# Reading a Binding Site One Substitution at a Time

Cys13 is the residue to find first. It sits in a loop of the target, a TusA-family sulfurtransferase protein from Myxococcota, and in this family a conserved cysteine carries sulfur. Beside it lies Pro14, and beyond them run helices that offer a mixed surface: greasy Met15, Ile17, Val18, Trp49 and Phe53, polar Ser21 and Gln22, acidic Asp45, and basic Arg25 and Arg52.

The binder is a nanobody, a single antibody domain that reaches its target mainly through three loops, CDR1, CDR2 and CDR3. Residues in both proteins are numbered straight along the chains shown here, not by an antibody scheme. Every structure below, and everything described as a binding effect, is computed and has not been measured in a laboratory.

Target sequence: MAAHELDCKGLNCPMPIVRLSQAMRRLTAGEVIVIEADDPAFRADLEAWVRRFGHVIETFDAVTDRIVRATVKKS

Starting binder sequence: QVQLVESGGGLVQAGGSLRLSCAASGSISDFELVGWYRQAPGKQRELVAAIVPGLKPYYADSVKGRFTLSRDNAKNTVYLQMNSLKPEDTAVYYCNVEADGEYWGQGTQVTVSS

Structure prediction before any mutation:
């Protein structure tokens, strides 16, 4: 169960990743955060960001045609 | 420990330009986020522009096309080029670096007269 959640629906990229980066500072390694977003570029931005910082996308689900939900683990 | 010093603020006529600088005492090449915030009197501090490594720069809608964020790693310096300034850009501008901790500069005043 995620201890942290971010609602980034309505935010244009890269703002969801800006919010995620800021939230990650408050996590320790192994903790997860769940983020929802609906900007079409979100997946690509998230993949680039986790690759750079060594985090892990644990799940990536389509909630609706536009809204996605990702669970991201801090490494 | 990183120390941040902003400079480049001042008084400028509407339509003019300023370049803000944020000099860091430590390397900023390992940052998680570098950004510029501003706070006008009576308003909340707002994020104006930010860089997250690997992503395109973020700009608030109110400044898109007018402000450009850049950095010079050799000088450990981040810049905010502000063009086509408007009176509503009047604020104290703060540099922010998020890395192994959260670091802020002391702020630099930008005043745009009509």
């Amino acid at each position: 169960m995620a201890a942290h959640e971010l609602d980034c629906k309505g935010l244009n990229c890269p703002m969801p990743i800006v919010r995620l980066s800021q939230a990650m500072r408050r996590l320790t390694a192994g903790e997860v955060i769940v983020i929802e977003a609906d900007d079409p570029a979100f997946r690509a931005d998230l993949e680039a960001w986790v690759r750079r910082f060594g985090h892990v996308i644990e799940t990536f689900d389509a909630v609706t045609d536009r809204i996605v939900r990702a669970t991201v683990k801090k490494s | 420990q990183v120390q941040l010093v902003e400079s480049g603020g001042g008084l400028v006529q509407a339509g003019g330009s300023l370049r803000l600088s944020c000099a860091a005492s430590g390397s900023i090449s390992d940052f998680e986020l570098v950004g510029w915030y501003r706070q006008a009197p009576g308003k909340q501090r707002e994020l104006v522009a930010a860089i997250v490594p690997g992503l395109k720069p973020y700009y608030a809608d109110s400044v898109k096309g007018r402000f450009t964020l850049s950095r010079d790693n050799a000088k450990n310096t981040v810049y905010l080029q502000m063009n086509s300034l408007k009176p509503e850009d009047t604020a104290v501008y703060y540099c922010n670096v998020e890395a192994d901790g959260e670091y802020w500069g002391q702020g630099t005043q930008v005043t745009v007269s009509s």

In the starting model, binder Glu32 and Leu33 in CDR1 lie against Phe53 and against Val18 and Gln22. In CDR2, Val52 meets Val18, Pro53 meets Arg52 and Phe53, Leu55 covers Pro14, Ile17 and Asp45, and Tyr58 rests on Pro14 and Met15. From CDR3, Glu98 reaches Arg25. Each mutant below is compared with the current lead, which at first is this design.

## Phe31 to Tyr

What does one added hydroxyl do at CDR1 position 31? The mutant outperforms the starting design in silico by a wide margin, so Tyr31 is carried forward. Phe31 only grazes target Phe53, while Tyr31 lightly touches Arg25 in a shifted pose. Elsewhere, binder Glu32 gains a salt bridge with Arg25 and contact with Ser21, and Leu47 reaches Pro14. Some contacts go: Leu55 with Pro14, Tyr58 with Met15, and a backbone hydrogen bond from Gly101 to Arg25. The more polar ring may suit the neighborhood of a charged arginine better, though the shift makes its own share hard to judge.

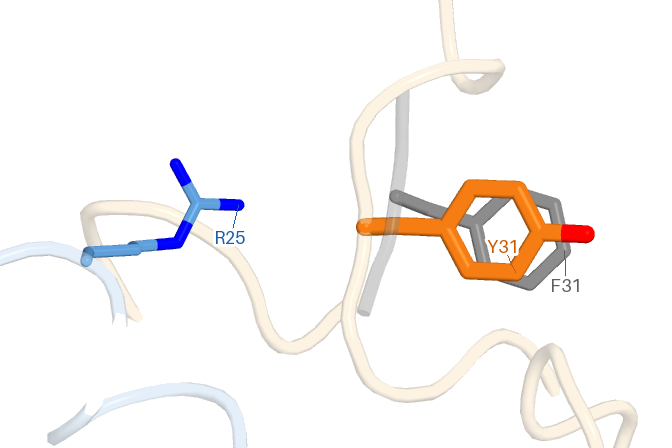
Phe31 to Tyr in close-up, with the old side chain in gray, the new one in orange and target Arg25 in blue; the old binder is laid onto the new pose. These views use one predicted model apiece and draw its polar contacts as dashes; some don't hold up in repeat predictions, and the text doesn't count them.

## Leu55 to His

Can histidine stand in for leucine in the middle of CDR2? This mutant is predicted to bind far worse, and the current lead keeps Leu55. There, the leucine nestles against target Ile17 and Asp45. With His55, the modelling no longer settles on a trustworthy pose, so there are no new contacts to read. A likely reason is that histidine is more polar and gives Ile17 a less greasy partner.

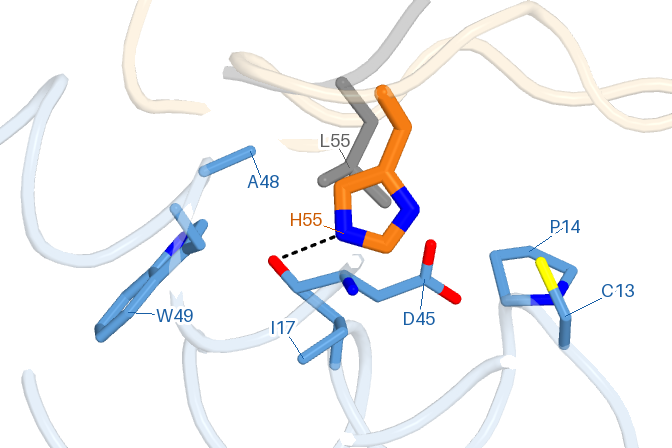
Leu55 to His in close-up, with target Cys13, Pro14, Ile17, Asp45, Ala48 and Trp49.

## Tyr58 to Lys

What if the aromatic ring at CDR2 position 58 gives way to a long, positively charged chain? In silico the mutant underperforms the current lead badly, and Tyr58 stays. The tyrosine covers Cys13 and Pro14 of the target. Lys58 keeps Cys13 and gains a salt bridge with Asp45, but loses Pro14, and binder Leu47 lets go of Pro14 too. The new charge pairing apparently doesn't make up for the missing ring.

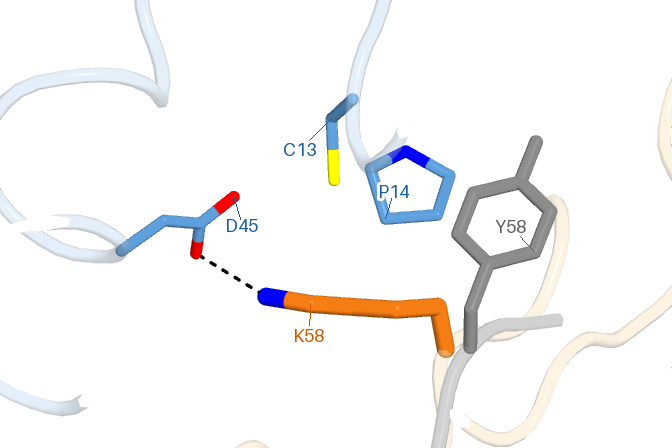
Tyr58 to Lys in close-up, with target Cys13, Pro14 and Asp45.

## Pro53 to Tyr

Pro53 lies against target Phe53, so how does a large aromatic residue fare in its place? The mutant is predicted to bind far worse, and the proline is retained. Its contact with Phe53 is replaced by no dependable pose at all. Tyrosine is much bulkier than proline, and the space here may not accommodate it.

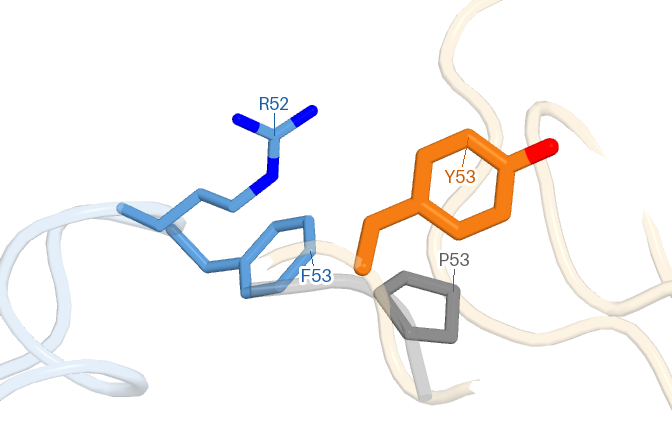
Pro53 to Tyr in close-up, with target Arg52 and Phe53.

## Val52 to Thr with Leu55 to Asn

How does CDR2 respond when two greasy residues turn polar together? This double mutant falls far behind the current lead in silico, so neither substitution is kept. Val52 had been resting on target Pro14 and Val18, and Leu55 on Ile17 and Asp45; the model of the mutant gives no reliable placement for either replacement. Polar side chains are probably poorer partners for Val18 and Ile17, but the pair can't tell us which substitution does more harm.

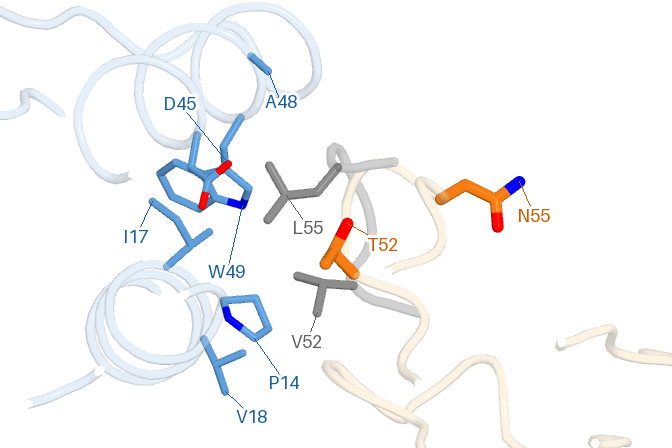
Val52 to Thr and Leu55 to Asn in close-up, with target Pro14, Ile17, Val18, Asp45, Ala48 and Trp49; the mutant is laid onto the earlier design's pose.

## Pro53 to Met

Would a flexible, greasy chain serve at position 53? Methionine here is predicted to bind far worse, and Pro53 remains in the current lead. The proline's contact with target Phe53 has no trustworthy counterpart in the mutant's model. Methionine is hydrophobic, so lost greasiness is an unlikely explanation; its larger size is a more plausible one.

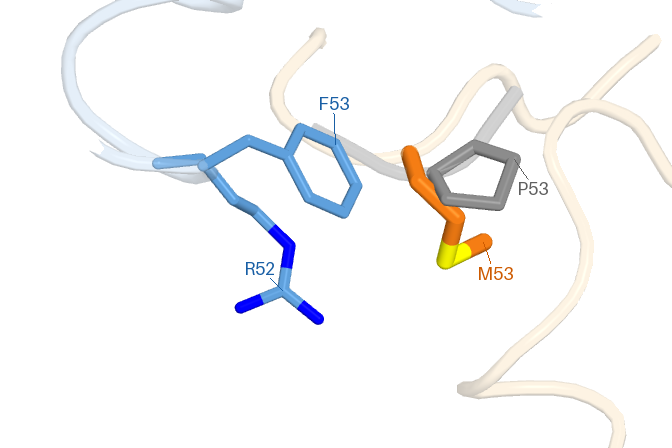
Pro53 to Met in close-up, with target Arg52 and Phe53.

## Gly54 to Lys with Asp100 to Glu

What follows from giving CDR2 a lysine while lengthening an acid in CDR3? The double mutant underperforms by a large margin in silico, and both original residues stay. Gly54 only brushes target Ala48, Trp49, Arg52 and Phe53, and Asp100 only brushes Arg25. Neither replacement has a confident position in the model. Lys54 may be repelled by Arg52, which is also positive, but the shared result cannot be pinned on it.

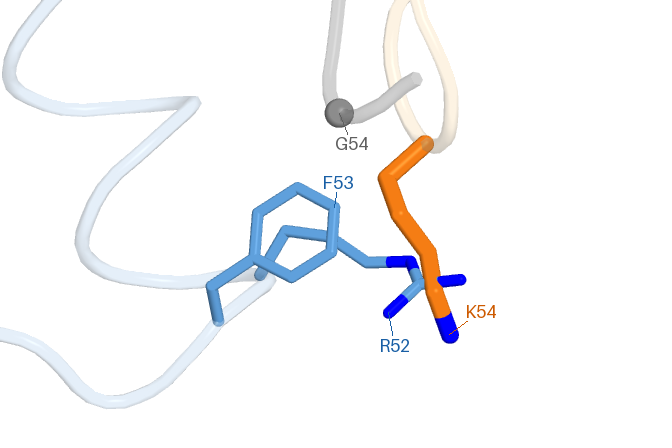
Gly54 to Lys in close-up, with target Arg52 and Phe53; the mutant is laid onto the earlier design's pose.

## Gly54 to Ala with Tyr58 to Leu

Here the smallest possible side chain appears at position 54, while position 58 swaps its ring for a branched greasy chain. Does the pair help? It is probably predicted to bind worse, a less certain verdict than most, and the current lead is unchanged. Ala54 settles against target Arg52, and Leu58 still covers Cys13 and Pro14, just as Tyr58 does. These contacts don't account for the result, and neither substitution can be singled out.

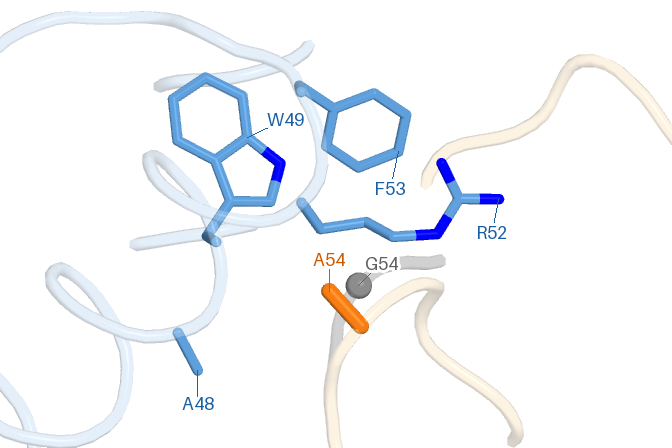
Gly54 to Ala in close-up, with target Ala48, Trp49, Arg52 and Phe53.

## Tyr31 to Thr

Threonine has a hydroxyl but no ring; is that enough at position 31? The mutant is predicted to bind far worse, so Tyr31 holds its place. Its light touch on target Arg25 gives way to a model without a dependable pose. The missing aromatic ring is a reasonable suspect, although so slight a contact hardly explains so large a drop.

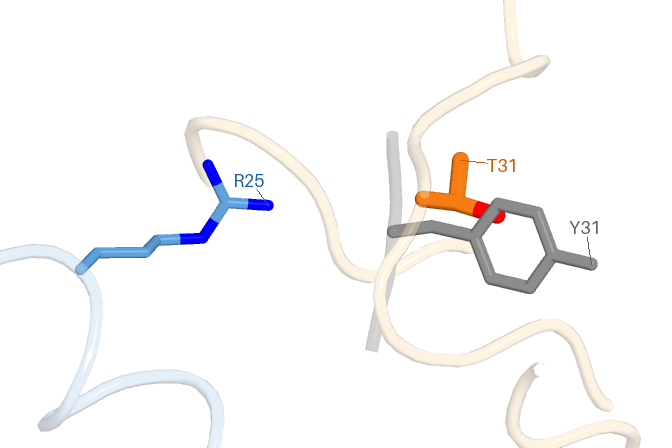
Tyr31 to Thr in close-up, with target Arg25; the mutant is laid onto the earlier design's pose.

## Tyr58 to Thr with Ala99 to Ile

What happens when position 58 shrinks and CDR3 position 99 grows? In silico this mutant underperforms the current lead heavily, and both substitutions are dropped. Tyr58 had covered target Cys13 and Pro14, while Ala99 had skimmed Gln22 and Arg25. Neither new residue is placed with confidence. Threonine offers much less surface than tyrosine, which may contribute, but the effect of Ile99 can't be separated from it.

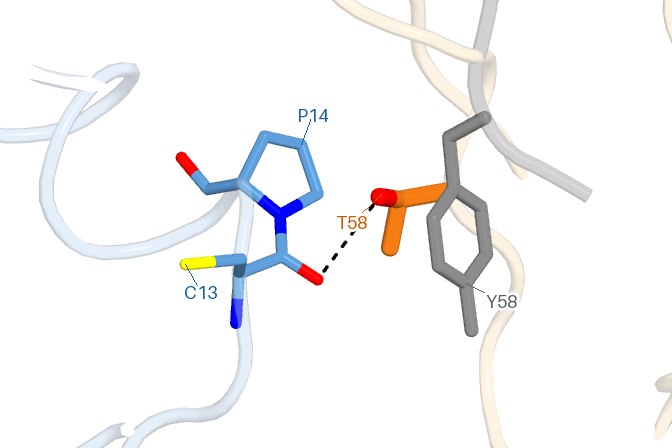
Tyr58 to Thr in close-up, with target Cys13 and Pro14.

## Pro53 to Leu

Could leucine keep the proline's greasy contact? It does, and yet the mutant is predicted to bind far worse, leaving Pro53 in the current lead. Both residues lie against target Phe53, so the listed contacts do not explain the loss. As with the other replacements tried here, the newcomer is larger than proline, which may be the trouble.

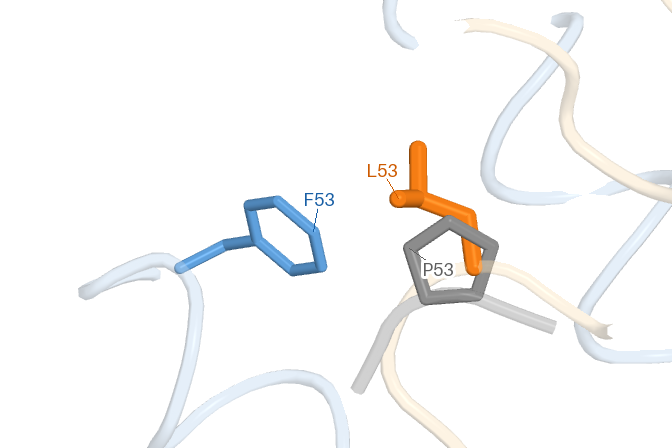
Pro53 to Leu in close-up, with target Phe53.

## Glu32 to Asp with Ala99 to Ser

One acid becomes a shorter one, and an alanine gains a hydroxyl: how does the pair fare? It outperforms the current lead in silico, and Asp32 and Ser99 join Tyr31 in the new one. Glu32 touches target Ser21, Gln22 and Arg25 and forms a salt bridge with Arg25. Asp32 keeps that salt bridge and adds a hydrogen bond to Ser21. Position 99 gains a hydrogen bond to Arg25 from its backbone, not from the new serine side chain. Keeping the negative charge opposite Arg25 probably matters, but the two substitutions share the credit.

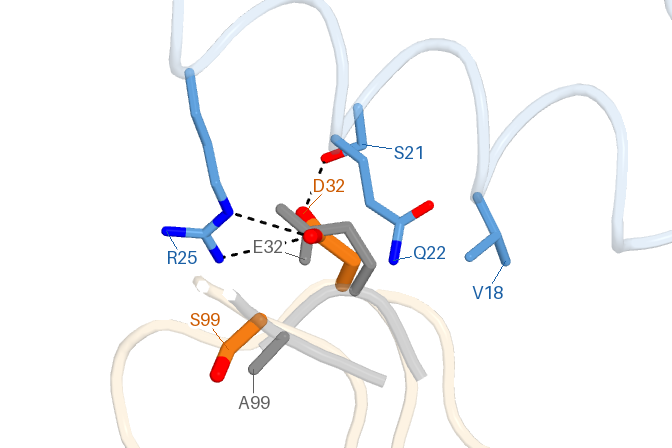
Glu32 to Asp and Ala99 to Ser in close-up, with target Val18, Ser21, Gln22 and Arg25.

## Leu33 to Met with Tyr58 to His

What do a longer greasy chain in CDR1 and a smaller aromatic ring in CDR2 achieve together? The mutant is predicted to bind better, so Met33 and His58 are both carried forward. Leu33 meets target Val18; Met33 meets Val18 and Met15. His58 covers Cys13 and Pro14, as Tyr58 did. There are losses as well: the salt bridge from binder Glu98 to Arg19 and the backbone hydrogen bond from Ser99 to Arg25. Methionine's extra greasy contact may help, but nothing separates its effect from histidine's.

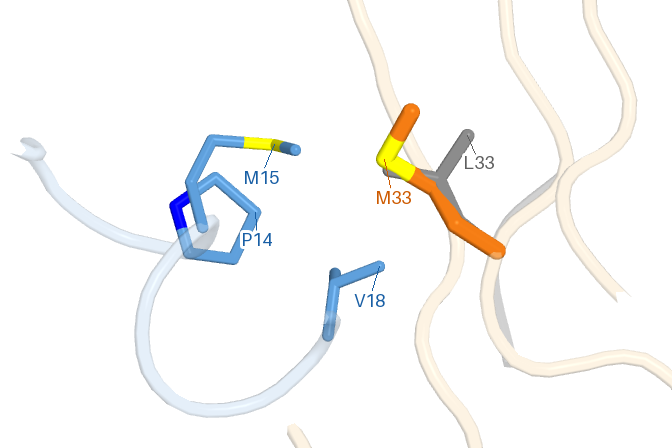
Leu33 to Met in close-up, with target Pro14, Met15 and Val18.

## Tyr31 to His

Is another aromatic ring acceptable at position 31? This one is predicted to bind far worse, and Tyr31 remains. Tyrosine merely skims target Arg25, whereas His31 hydrogen-bonds to Arg52 and lies against Arg52 and Phe53 in a shifted pose. Glu98 and the backbone of Ser99 pick up Arg25, but Asp30 loses both its salt bridge and its backbone hydrogen bond to that arginine, and Asp32 loses its hydrogen bond to Ser21. The new contacts seem not to repay the loss of those polar ones.

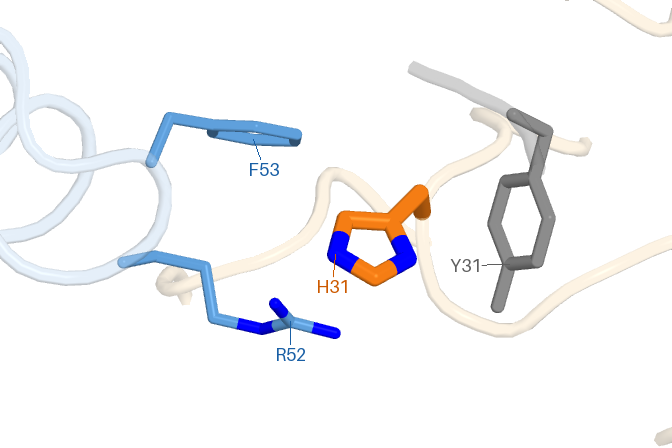
Tyr31 to His in close-up, with target Arg52 and Phe53; the old binder is laid onto the new pose.

## Asp32 to Tyr

How does position 32 manage with a ring instead of a negative charge? The mutant underperforms severely in silico, and Asp32 stays. Tyr32 touches target Ser21, Gln22 and Arg25 and hydrogen-bonds to Arg25, but the salt bridge with Arg25 and the hydrogen bond to Ser21 disappear. Asp30 also loses its salt bridge and backbone hydrogen bond to Arg25. An uncharged residue cannot replace the acid's attraction to arginine, which probably explains part of the drop.

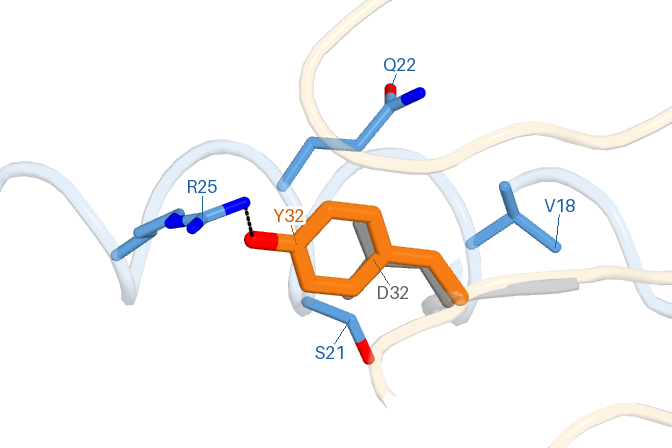
Asp32 to Tyr in close-up, with target Val18, Ser21, Gln22 and Arg25.

## Leu55 to Pro

Proline is greasy too, so can it take over from Leu55? The answer in silico is a much weaker predicted binder, and the leucine is kept. In the current lead, Leu55 spans target Ile17, Asp45 and Trp49. Pro55 comes with no reliable pose to compare. It is smaller than leucine and probably cannot fill the same space.

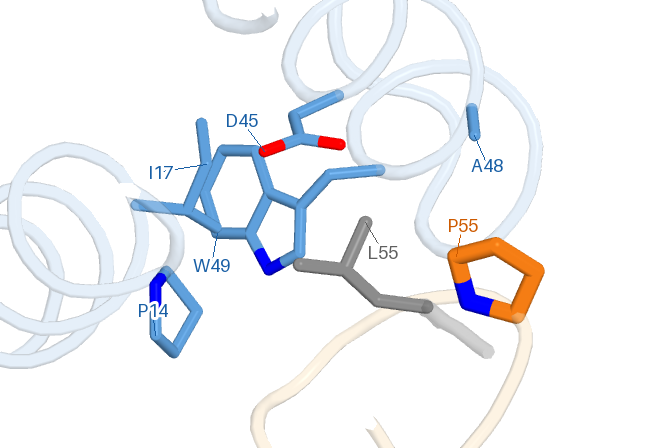
Leu55 to Pro in close-up, with target Pro14, Ile17, Asp45, Ala48 and Trp49; the mutant is laid onto the earlier design's pose.

## Pro53 to Phe

What if position 53 receives a purely greasy ring? The mutant is predicted to bind far worse, despite a richer set of local contacts, and Pro53 is retained. Binder Phe53 spreads over target Ile17, Ser21, Trp49 and Phe53, its backbone hydrogen-bonds to Arg52, and the backbone of Ser99 regains Arg25. Meanwhile Asp30 loses both of its links to Arg25, and Asp32 its contact with Ser21. The bulky ring may gain its own contacts at the expense of CDR1's.

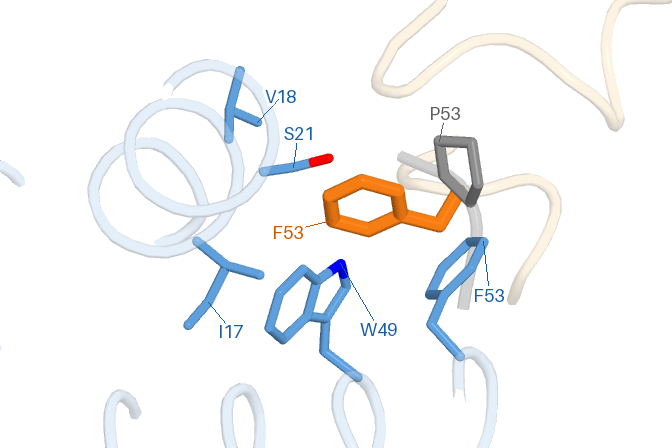
Pro53 to Phe in close-up, with target Ile17, Val18, Ser21, Trp49 and Phe53.

## Gly54 to Ser with Ser99 to Arg

How do a small polar group at position 54 and a positive charge at 99 perform together? This pair underperforms the current lead by a wide margin in silico, and neither is adopted. Ser54 rests on target Arg52, where Gly54 had only light contacts. Arg99 skims Gln22 and Arg25, much as Ser99 does, while Val52 loses Val18. Placing Arg99 near Arg25 sets like charges together, a possible cost, but the pair leaves its share unresolved.

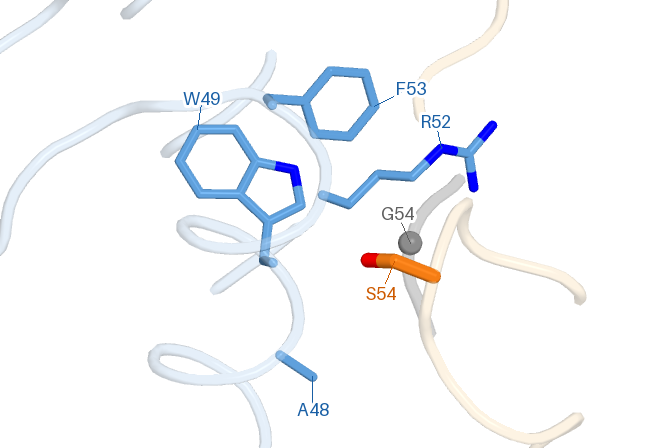
Gly54 to Ser in close-up, with target Ala48, Trp49, Arg52 and Phe53.

## The design that remains

The last current lead is the overall best. It carries Tyr31, Asp32, Met33, His58 and Ser99, and is predicted to bind far better than the starting design.

Final binder sequence: QVQLVESGGGLVQAGGSLRLSCAASGSISDYDMVGWYRQAPGKQRELVAAIVPGLKPHYADSVKGRFTLSRDNAKNTVYLQMNSLKPEDTAVYYCNVESDGEYWGQGTQVTVSS

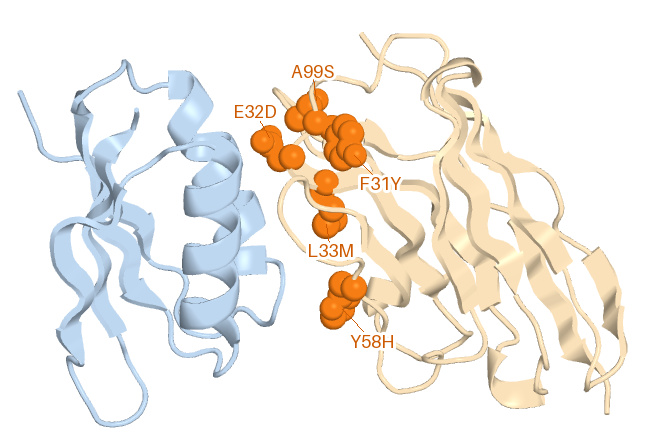
The whole final complex, with the target in pale blue, the binder in pale orange and the side chains that differ from the start as orange spheres.

## What this target wants from a binder

The predictions favor negative charge facing target Arg25. Asp30 and Asp32 both form salt bridges with it in the final model, and Asp32 also hydrogen-bonds to Ser21. An acid at position 32 looks important: replacing it with tyrosine is heavily penalized, while the shorter acid arrived in a winning pair with Ser99.

Next to that, position 31 favors tyrosine. Phenylalanine, threonine and histidine all do much worse, which suggests that ring and hydroxyl matter together, even though the direct contact is slight.

The greasy side of the site asks for matching side chains. Leu55, against Ile17, Asp45 and Trp49, has no successful substitute: histidine and proline fail singly, asparagine in a pair. Val52 suits Pro14 and Val18, though its only replacement was tested alongside another change. Met33 reaches Met15 and Val18, and was favored together with His58.

Over Cys13 and Pro14, an aromatic residue at position 58 looks best. Lysine alone is much worse; leucine and threonine appear only in losing pairs. Histidine's advantage over tyrosine remains unproven, because it came with Met33.

Pro53 is best left compact. Tyrosine, methionine, leucine and phenylalanine are all larger, and all are predicted to bind far worse, even when contact with target Phe53 survives. Gly54 also merits caution, since no pair that altered it succeeded, though none tested it alone. Finally, avoid trading the acids' hold on Arg25 for extra contacts elsewhere, and be wary of adding positive charge near Arg25 or Arg52.